The target is a protein from Actinomycetes that carries the C-terminal domain of a GreA/GreB transcription elongation factor.

Target sequence: MSERQTPDADTKRRVVDALTERVREELAATQAKVDSEQAASELDPEDVVRADDQSQADDAGDLKPLLERSASRQQEILDAIEALDFSETDTARPGAVIGFDGDRYVLGVVADAFEVDGITYEGIAPDAPVAAAVDGLSAGDSFPIGTRTVRLDFVI

Starting design, an 89-residue helical minibinder: SSSRERFREKLEEFRERYEEVMEEIEEAREEGVDEEALEEVEEALNEAYDEAALRLYMGRVEDFREVEKQFEKALEEVLEELKEAEKEQ

Here is the predicted structure of the unmutated complex.
Amino acid sequence: MSERQTPDADTKRRVVDALTERVREELAATQAKVDSEQAASELDPEDVVRADDQSQADDAGDLKPLLERSASRQQEILDAIEALDFSETDTARPGAVIGFDGDRYVLGVVADAFEVDGITYEGIAPDAPVAAAVDGLSAGDSFPIGTRTVRLDFVI
Amino acid sequence: SSSRERFREKLEEFRERYEEVMEEIEEAREEGVDEEALEEVEEALNEAYDEAALRLYMGRVEDFREVEKQFEKALEEVLEELKEAEKEQ
Repeated sequence: MSERQTPDADTKRRVVDALTERVREELAATQAKVDSEQAASELDPEDVVRADDQSQADDAGDLKPLLERSASRQQEILDAIEALDFSETDTARPGAVIGFDGDRYVLGVVADAFEVDGITYEGIAPDAPVAAAVDGLSAGDSFPIGTRTVRLDFVI
Repeated sequence: SSSRERFREKLEEFRERYEEVMEEIEEAREEGVDEEALEEVEEALNEAYDEAALRLYMGRVEDFREVEKQFEKALEEVLEELKEAEKEQ
């Protein structure tokens, strides 16, 4: 039970699969909510005659554009994931999985923390400054943060 | 890109704030404030700056305002510690 084990290629494949499936599931759920809000906005006013019910129908109409924006962002994230090269690599670049300070990251992906085999991974957005700072570095190389010099634990 | 320029600008602002507080610590040292207490204040300052810099590196431009808010709150706590150290002299 060591959180400091270096991931291998099989683990990387599971990480990428888990990430992709989560985004697909989120998109599907968001799209289902879009479909549900569309149906609610088409309610016959005669069937919804009380003021409270009318207010809820108005709120449902306001929510659909927000959900559609969310679905669009999720689709963009999924498209970006599917365009990345997740083959193994000795140097950090978009599509690598890297570690530093005991934490694990997927480079080039917008993703909140997620678990694979009880270990937490998080995305590093392609436009995050750290993505540029680590680009081209290998395990054992270092980069500065604040007063510290931080060392890459692994790159795969 | 403009995101990299925004990052560099914000990181420079954080560095300037860090140096301003470090200068206050050095002034207290020159006035004879207890060295052990100042070392603790300096350690807290470095930790606040390192955390803020890390969050800036890991974040996106839209996150920078929240990172700055947390950094300034941490700096307020450091300055309160410095004032306590100066009183006990």

The site combines a helical patch around Pro129 and Val130, strand residues including Tyr105 and Ile145, and loops bearing Asp127 and Thr147. Residues numbered 100 or higher here are the target's; the rest are the binder's. All structures and binding outcomes are computed, not measured. Each variant is built on and compared with the incumbent, the best design so far.

## Variant 1: D50Y/Y57F

Q: Does the binder attach better after D50Y/Y57F?

A: No, it is predicted to attach far less well. On helix 2, Asp50 hydrogen-bonds to Thr147's side chain and backbone; tyrosine gives up both bonds for one to Asp101. Phe57, lacking a hydroxyl, loses the bond to Pro144's backbone. Either substitution could be responsible.

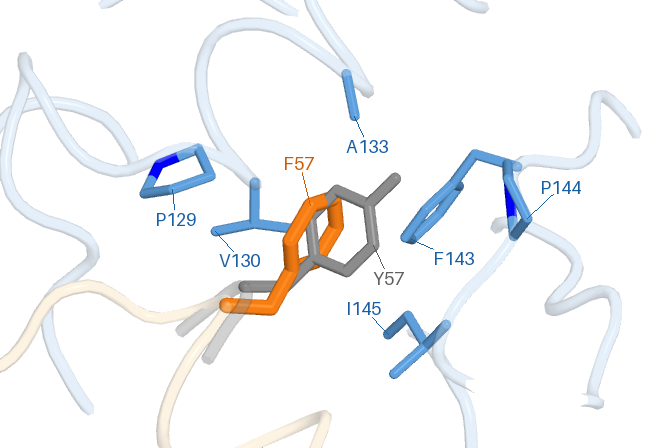
Y57F near Pro129, Val130 and Ile145, with the old side chain gray, the new one orange and target residues blue. Each close-up shows one of several predicted models, with close polar atoms joined by dashes; some don't hold up in repeat predictions, and the text doesn't count them.

## Variant 2: R8E/N46Q

Q: How does R8E/N46Q compare with the incumbent?

A: It outperforms the starting design in predicted affinity, and both substitutions carry forward. On helix 1, Glu8 rests against Pro129, where arginine has no stable contact, and nearby Ser3 and Arg4 engage Asp127. Position 46, on helix 2, only grazes Thr147 either way.

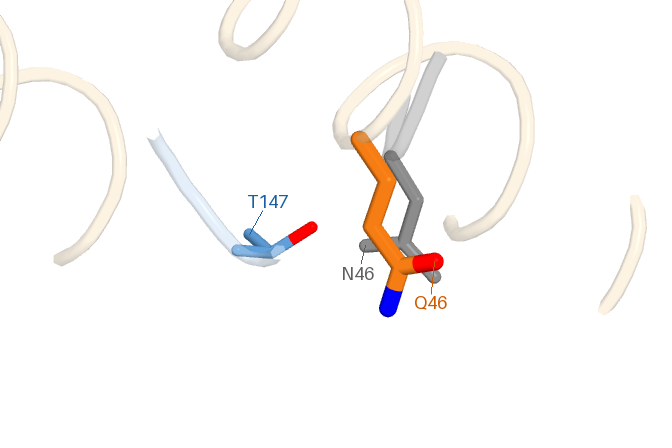
N46Q beside Thr147.

## Variant 3: E8Q/Y18K

Q: Imagine changing only E8Q/Y18K. How would affinity compare?

A: Predicted affinity is much lower, and the binder cannot be placed reliably. In the incumbent, Glu8 touches Pro129 and Tyr18, further along helix 1, touches Thr147. Trading that ring for a flexible, charged lysine may matter, but the effects are inseparable.

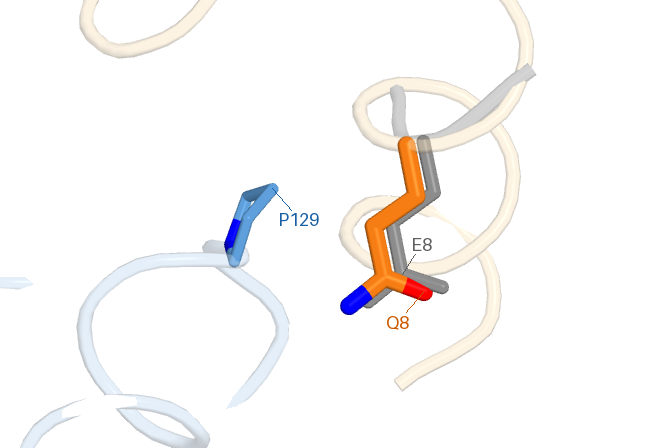
E8Q near Pro129, with the variant laid onto the incumbent's pose.

## Variant 4: R4F/L56V

Q: How does binding shift, if at all, with R4F/L56V?

A: The prediction shifts downward. Phe4 keeps arginine's contacts with Asp127, Pro129 and Ala132, but its ring cannot supply the hydrogen bond to Pro126's backbone. Glu8 also leaves Pro129, while Val56, like leucine, merely brushes it.

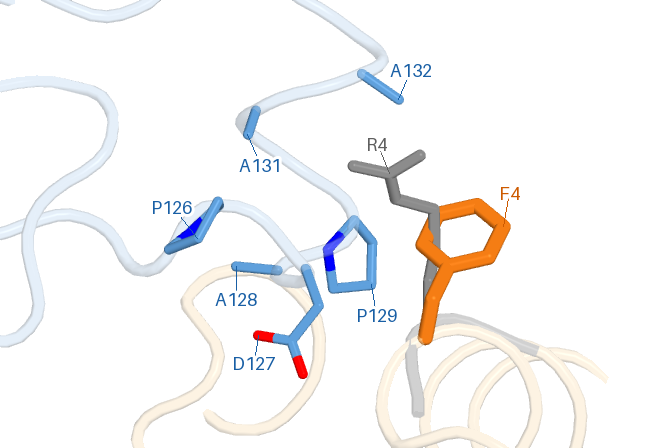
R4F among Pro126, Asp127, Pro129 and Ala132.

## Variant 5: F7Y/R60L

Q: Would dropping F7Y/R60L mean missing a better binder?

A: No, predicted binding declines sharply, with no dependable pose. Tyrosine adds a polar hydroxyl to Phe7, which lies against Pro129. In the loop after helix 2, leucine can replace neither Arg60's current hydrogen bond to Tyr105 nor its salt bridge with Glu122.

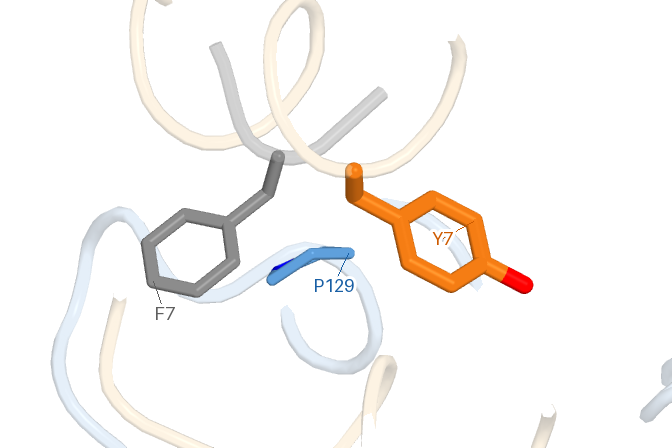
F7Y beside Pro129.

## Variant 6: E8L/L54A

Q: Does E8L/L54A help the binder attach?

A: No, it is expected to attach less well. Leu8 preserves the Pro129 contact, though Arg4 loses its own. On helix 2, Leu54 nestles against Ile145, which alanine scarcely reaches. That lost hydrophobic packing is a plausible cost.

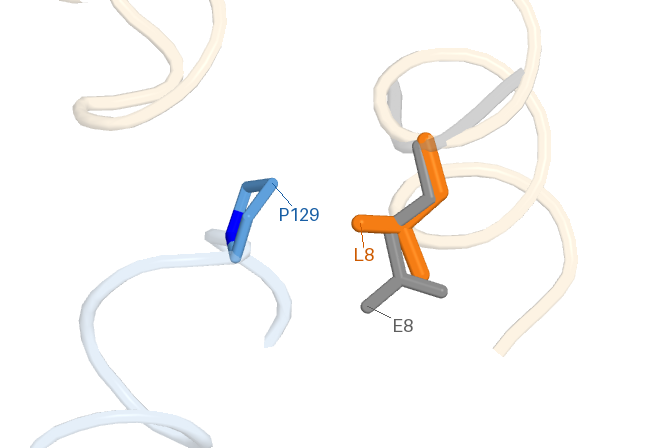
E8L beside Pro129.

## Variant 7: F7Q/G59A

Q: How does F7Q/G59A measure up to the incumbent?

A: It falls far short in predicted affinity, and its placement is uncertain. Glutamine replaces the ring on Pro129 with a polar amide. Alanine may strain the loop at Gly59, which skims Ala128 and Pro129. Neither explanation is tested alone.

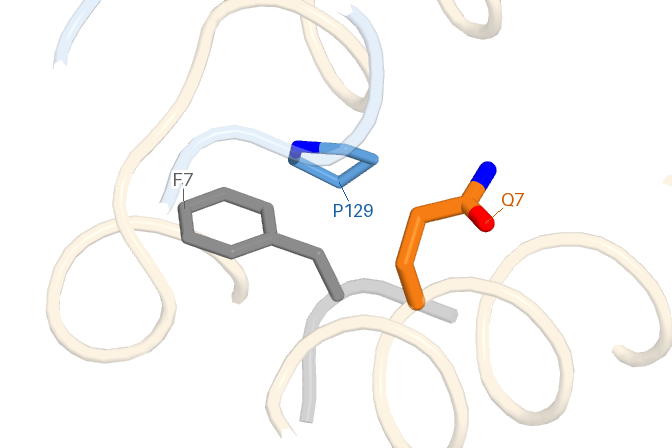
F7Q beside Pro129.

## Variant 8: R4N/Y57V

Q: Suppose the only difference is R4N/Y57V. What happens to affinity?

A: Predicted affinity is lower. The shorter Asn4 loses arginine's hold on the target, and Ser3 and Glu8 disengage too. Val57 keeps Pro129, Val130 and Ile145 but misses tyrosine's contacts with Ala133, Phe143 and Pro144. The loosening of helix 1 may contribute.

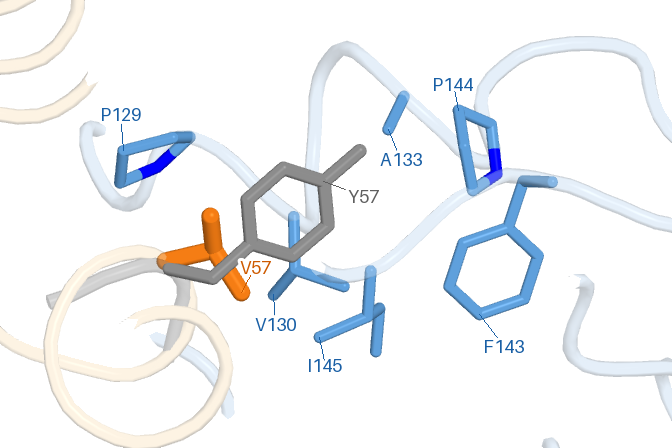
Y57V near Pro129, Val130 and Ile145.

## Variant 9: A53F/L54I

Q: Which way, if any, does A53F/L54I move binding?

A: Steeply downward, in the prediction. Phe53 presses on Ile145 and Gly146, which alanine hardly touches, but Ile54 largely loses leucine's contact with Ile145. Asp50 and Tyr57 also shed contacts, suggesting that the new shapes unsettle helix 2.

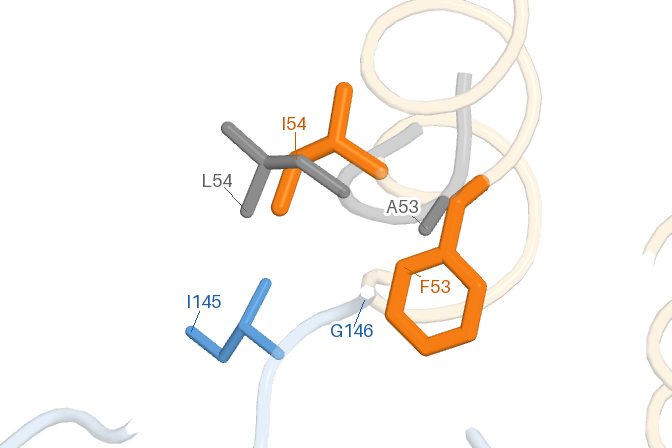
A53F/L54I beside Ile145 and Gly146.

## Variant 10: F7I/L11M

Q: Would skipping F7I/L11M mean overlooking a better binder?

A: No, computed binding drops heavily. Both helix 1 positions still touch Pro129, although Arg4 loses it and Ser3 leaves Asp127. Aromatic rings stack well on proline, so losing Phe7 could matter, but the contacts do not explain so large a fall.

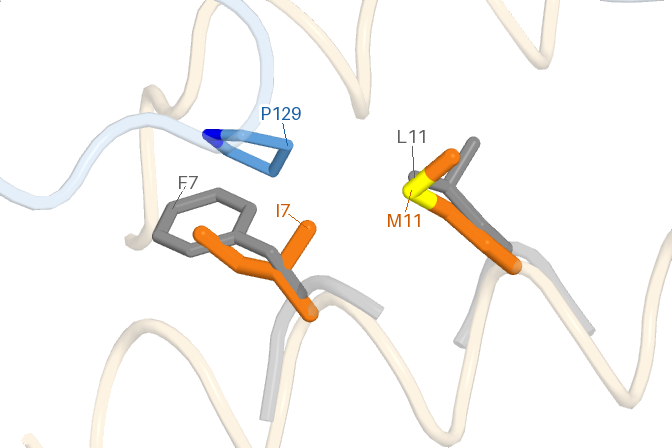
F7I/L11M around Pro129.

## Variant 11: Y18A/R60D

Q: Is attachment better after Y18A/R60D?

A: No, it is predicted to be weaker. Ala18 no longer reaches Thr147, and Asp60 loses arginine's links to Tyr105 and Glu122. An acid probably suits that acidic neighborhood poorly, though both positions lose their partners together.

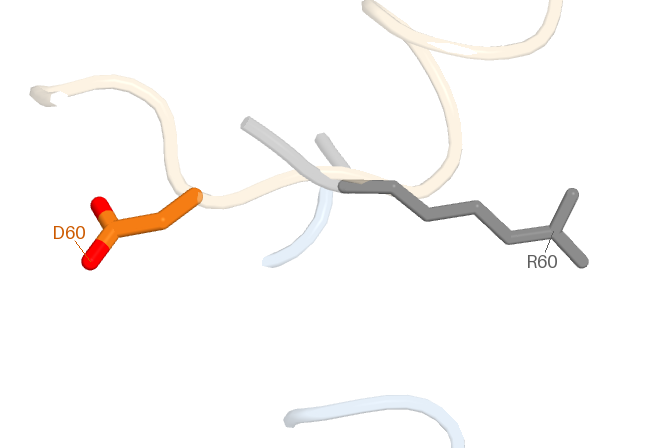
R60D, with the old binder laid onto the new pose and no target residue close enough to draw.

## Variant 12: E8K/D50A

Q: Where does E8K/D50A stand against the incumbent?

A: Far below it in predicted affinity, with no trustworthy pose. Lysine reverses the charge of Glu8 beside Pro129, while alanine removes the carboxylate that Asp50 uses to bond with Thr147. Both could hurt.

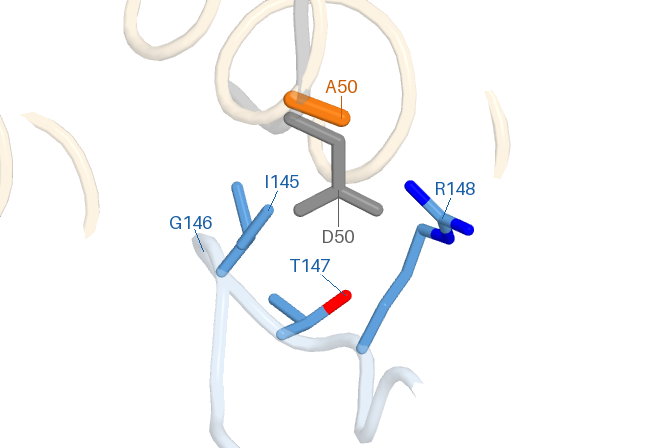
D50A near Thr147 and Arg148, with the variant laid onto the incumbent's pose.

## Variant 13: Y49H/M58I

Q: Picture the incumbent with Y49H/M58I. How would affinity compare?

A: Predicted affinity is much lower, and the binder changes position. On helix 2, Tyr49 covers Gly146 and Thr147, whereas the smaller histidine only grazes Thr147. Ile58 keeps methionine's contacts with Ile124 and Val130 and adds a backbone bond to Ala125, but loses Phe100 and Tyr105.

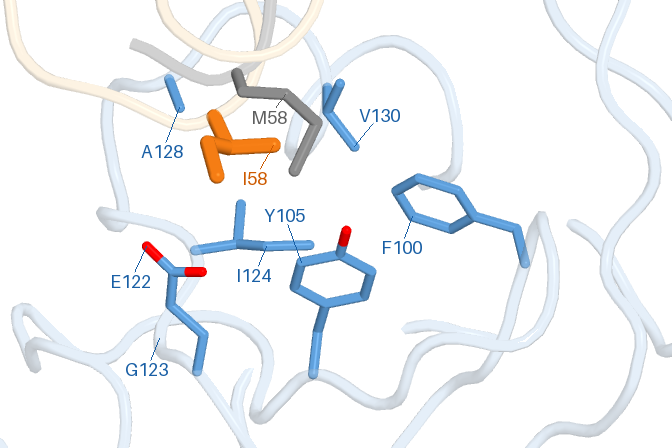
M58I among Phe100, Tyr105, Ile124 and Val130.

## Variant 14: L54R

Q: Does binding shift with L54R?

A: It shifts downward in the prediction. Arginine still lies against Ile145, and Gln46 gains a hydrogen bond to Thr147, but Ser3 and Arg4 slip off Asp127. A charged group probably suits hydrophobic Ile145 less well than leucine does.

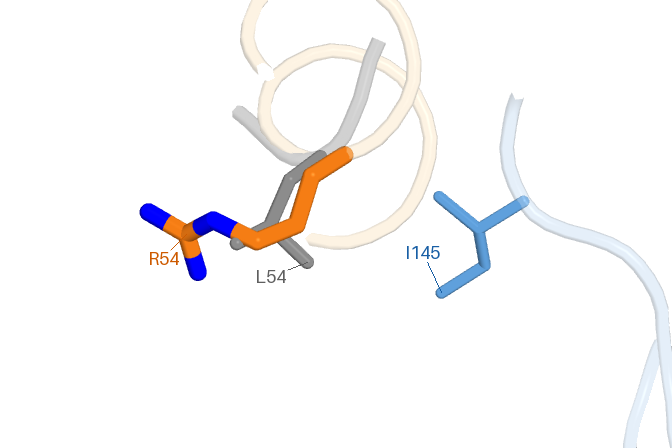
L54R beside Ile145.

## Variant 15: E8R

Q: Would leaving out E8R sacrifice a better binder?

A: No, predicted binding declines greatly. Restoring arginine loses the Pro129 contact, and Ser3 and Arg4 give up Asp127, which pairs with Arg60 instead. Since Gln46 remains, position 8 probably drove the gain in variant 2. Positive charge near Arg4 may disturb how helix 1 sits.

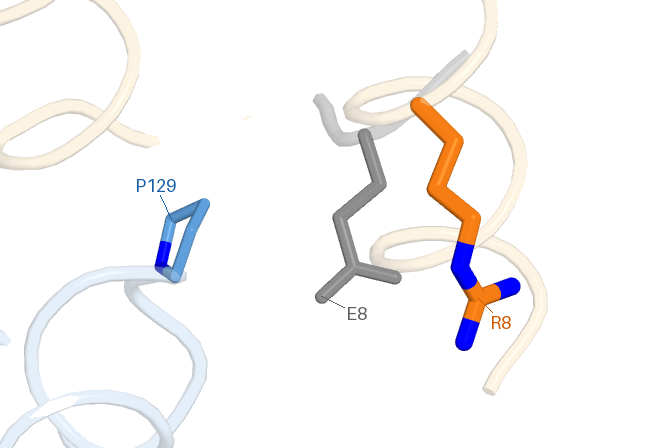
E8R near Pro129.

## Variant 16: Y57M

Q: Does the binder attach better after Y57M?

A: Yes, it is predicted to attach better, and Met57 joins the incumbent. It keeps the packing on Pro129, Val130 and Ile145 and the backbone bond to Val130, while losing Ala133, Phe143 and Pro144. The contacts alone do not explain the gain; flexible methionine may fit this hydrophobic patch more comfortably.

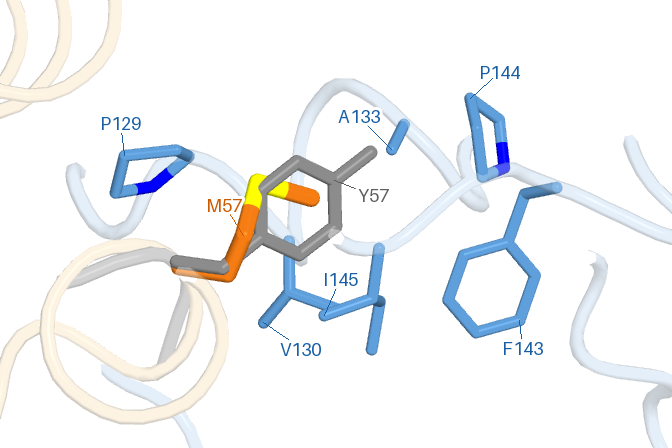
Y57M near Pro129, Val130 and Ile145.

## Variant 17: E8F

Q: How does E8F compare with the incumbent?

A: It matches closely in predicted affinity, so Glu8 stays. Phenylalanine also rests on Pro129, and only Ser3's packing on Asp127 is lost. Negative charge therefore appears unnecessary here.

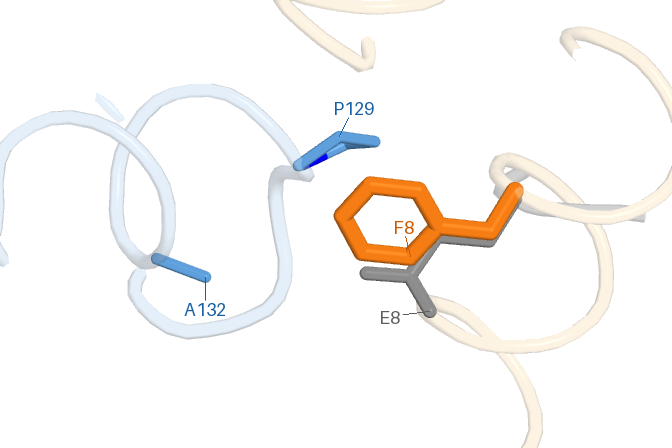
E8F near Pro129 and Ala132.

## Variant 18: M58L/E86I

Q: Imagine a version differing only by M58L/E86I. How would affinity compare?

A: Predicted affinity is higher, and both substitutions are kept. Leu58 retains Tyr105 but gives up Phe100, Ile124 and Val130. Position 86, on helix 3, has no lasting target contact in either form. Ser3 leaves Asp127, and Glu62 approaches the like-charged Asp112. These contacts do not explain the improvement, and neither substitution can take sole credit.

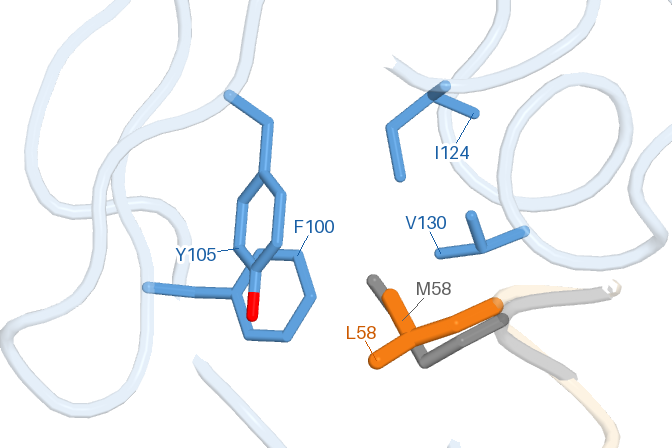
M58L near Phe100, Tyr105, Ile124 and Val130.

## The best design and what the target favors

The best design carries R8E/N46Q/Y57M/M58L/E86I. It is predicted to bind far better than the start, with a confidently modelled interface.

Final sequence: SSSRERFEEKLEEFRERYEEVMEEIEEAREEGVDEEALEEVEEALQEAYDEAALRLMLGRVEDFREVEKQFEKALEEVLEELKEAIKEQ

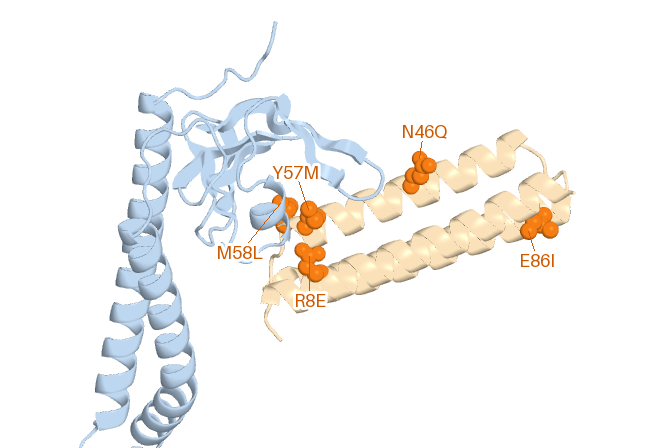
The final complex, with the target pale blue, the binder pale orange and side chains that differ from the start as orange spheres.

The predictions favor hydrophobic packing along helix 2: Met57 against Pro129, Val130 and Ile145, with small Ala53 and Leu54 beside Ile145. Leu58 on Tyr105 works in combination with Ile86. On helix 1, Phe7 and Leu11 cover Pro129, joined by glutamate or phenylalanine at position 8.

Around this core, the favored designs keep Asp50 hydrogen-bonded to Thr147, with the rings of Tyr18 and Tyr49 alongside. Long, basic side chains meet the target's acids: Arg4 lies against Asp127, and Arg60 finishes in salt bridges with Asp112 and Glu122.

The clearest things to avoid are arginine at positions 8 and 54, each tested alone. Every variant replacing Arg4, Phe7, Tyr18, Asp50 or Arg60 also fares worse, though always with a second substitution, so those preferences are less certain. More contacts are not automatically better: at position 57, the predictions prefer methionine to a tyrosine that touches more of the target.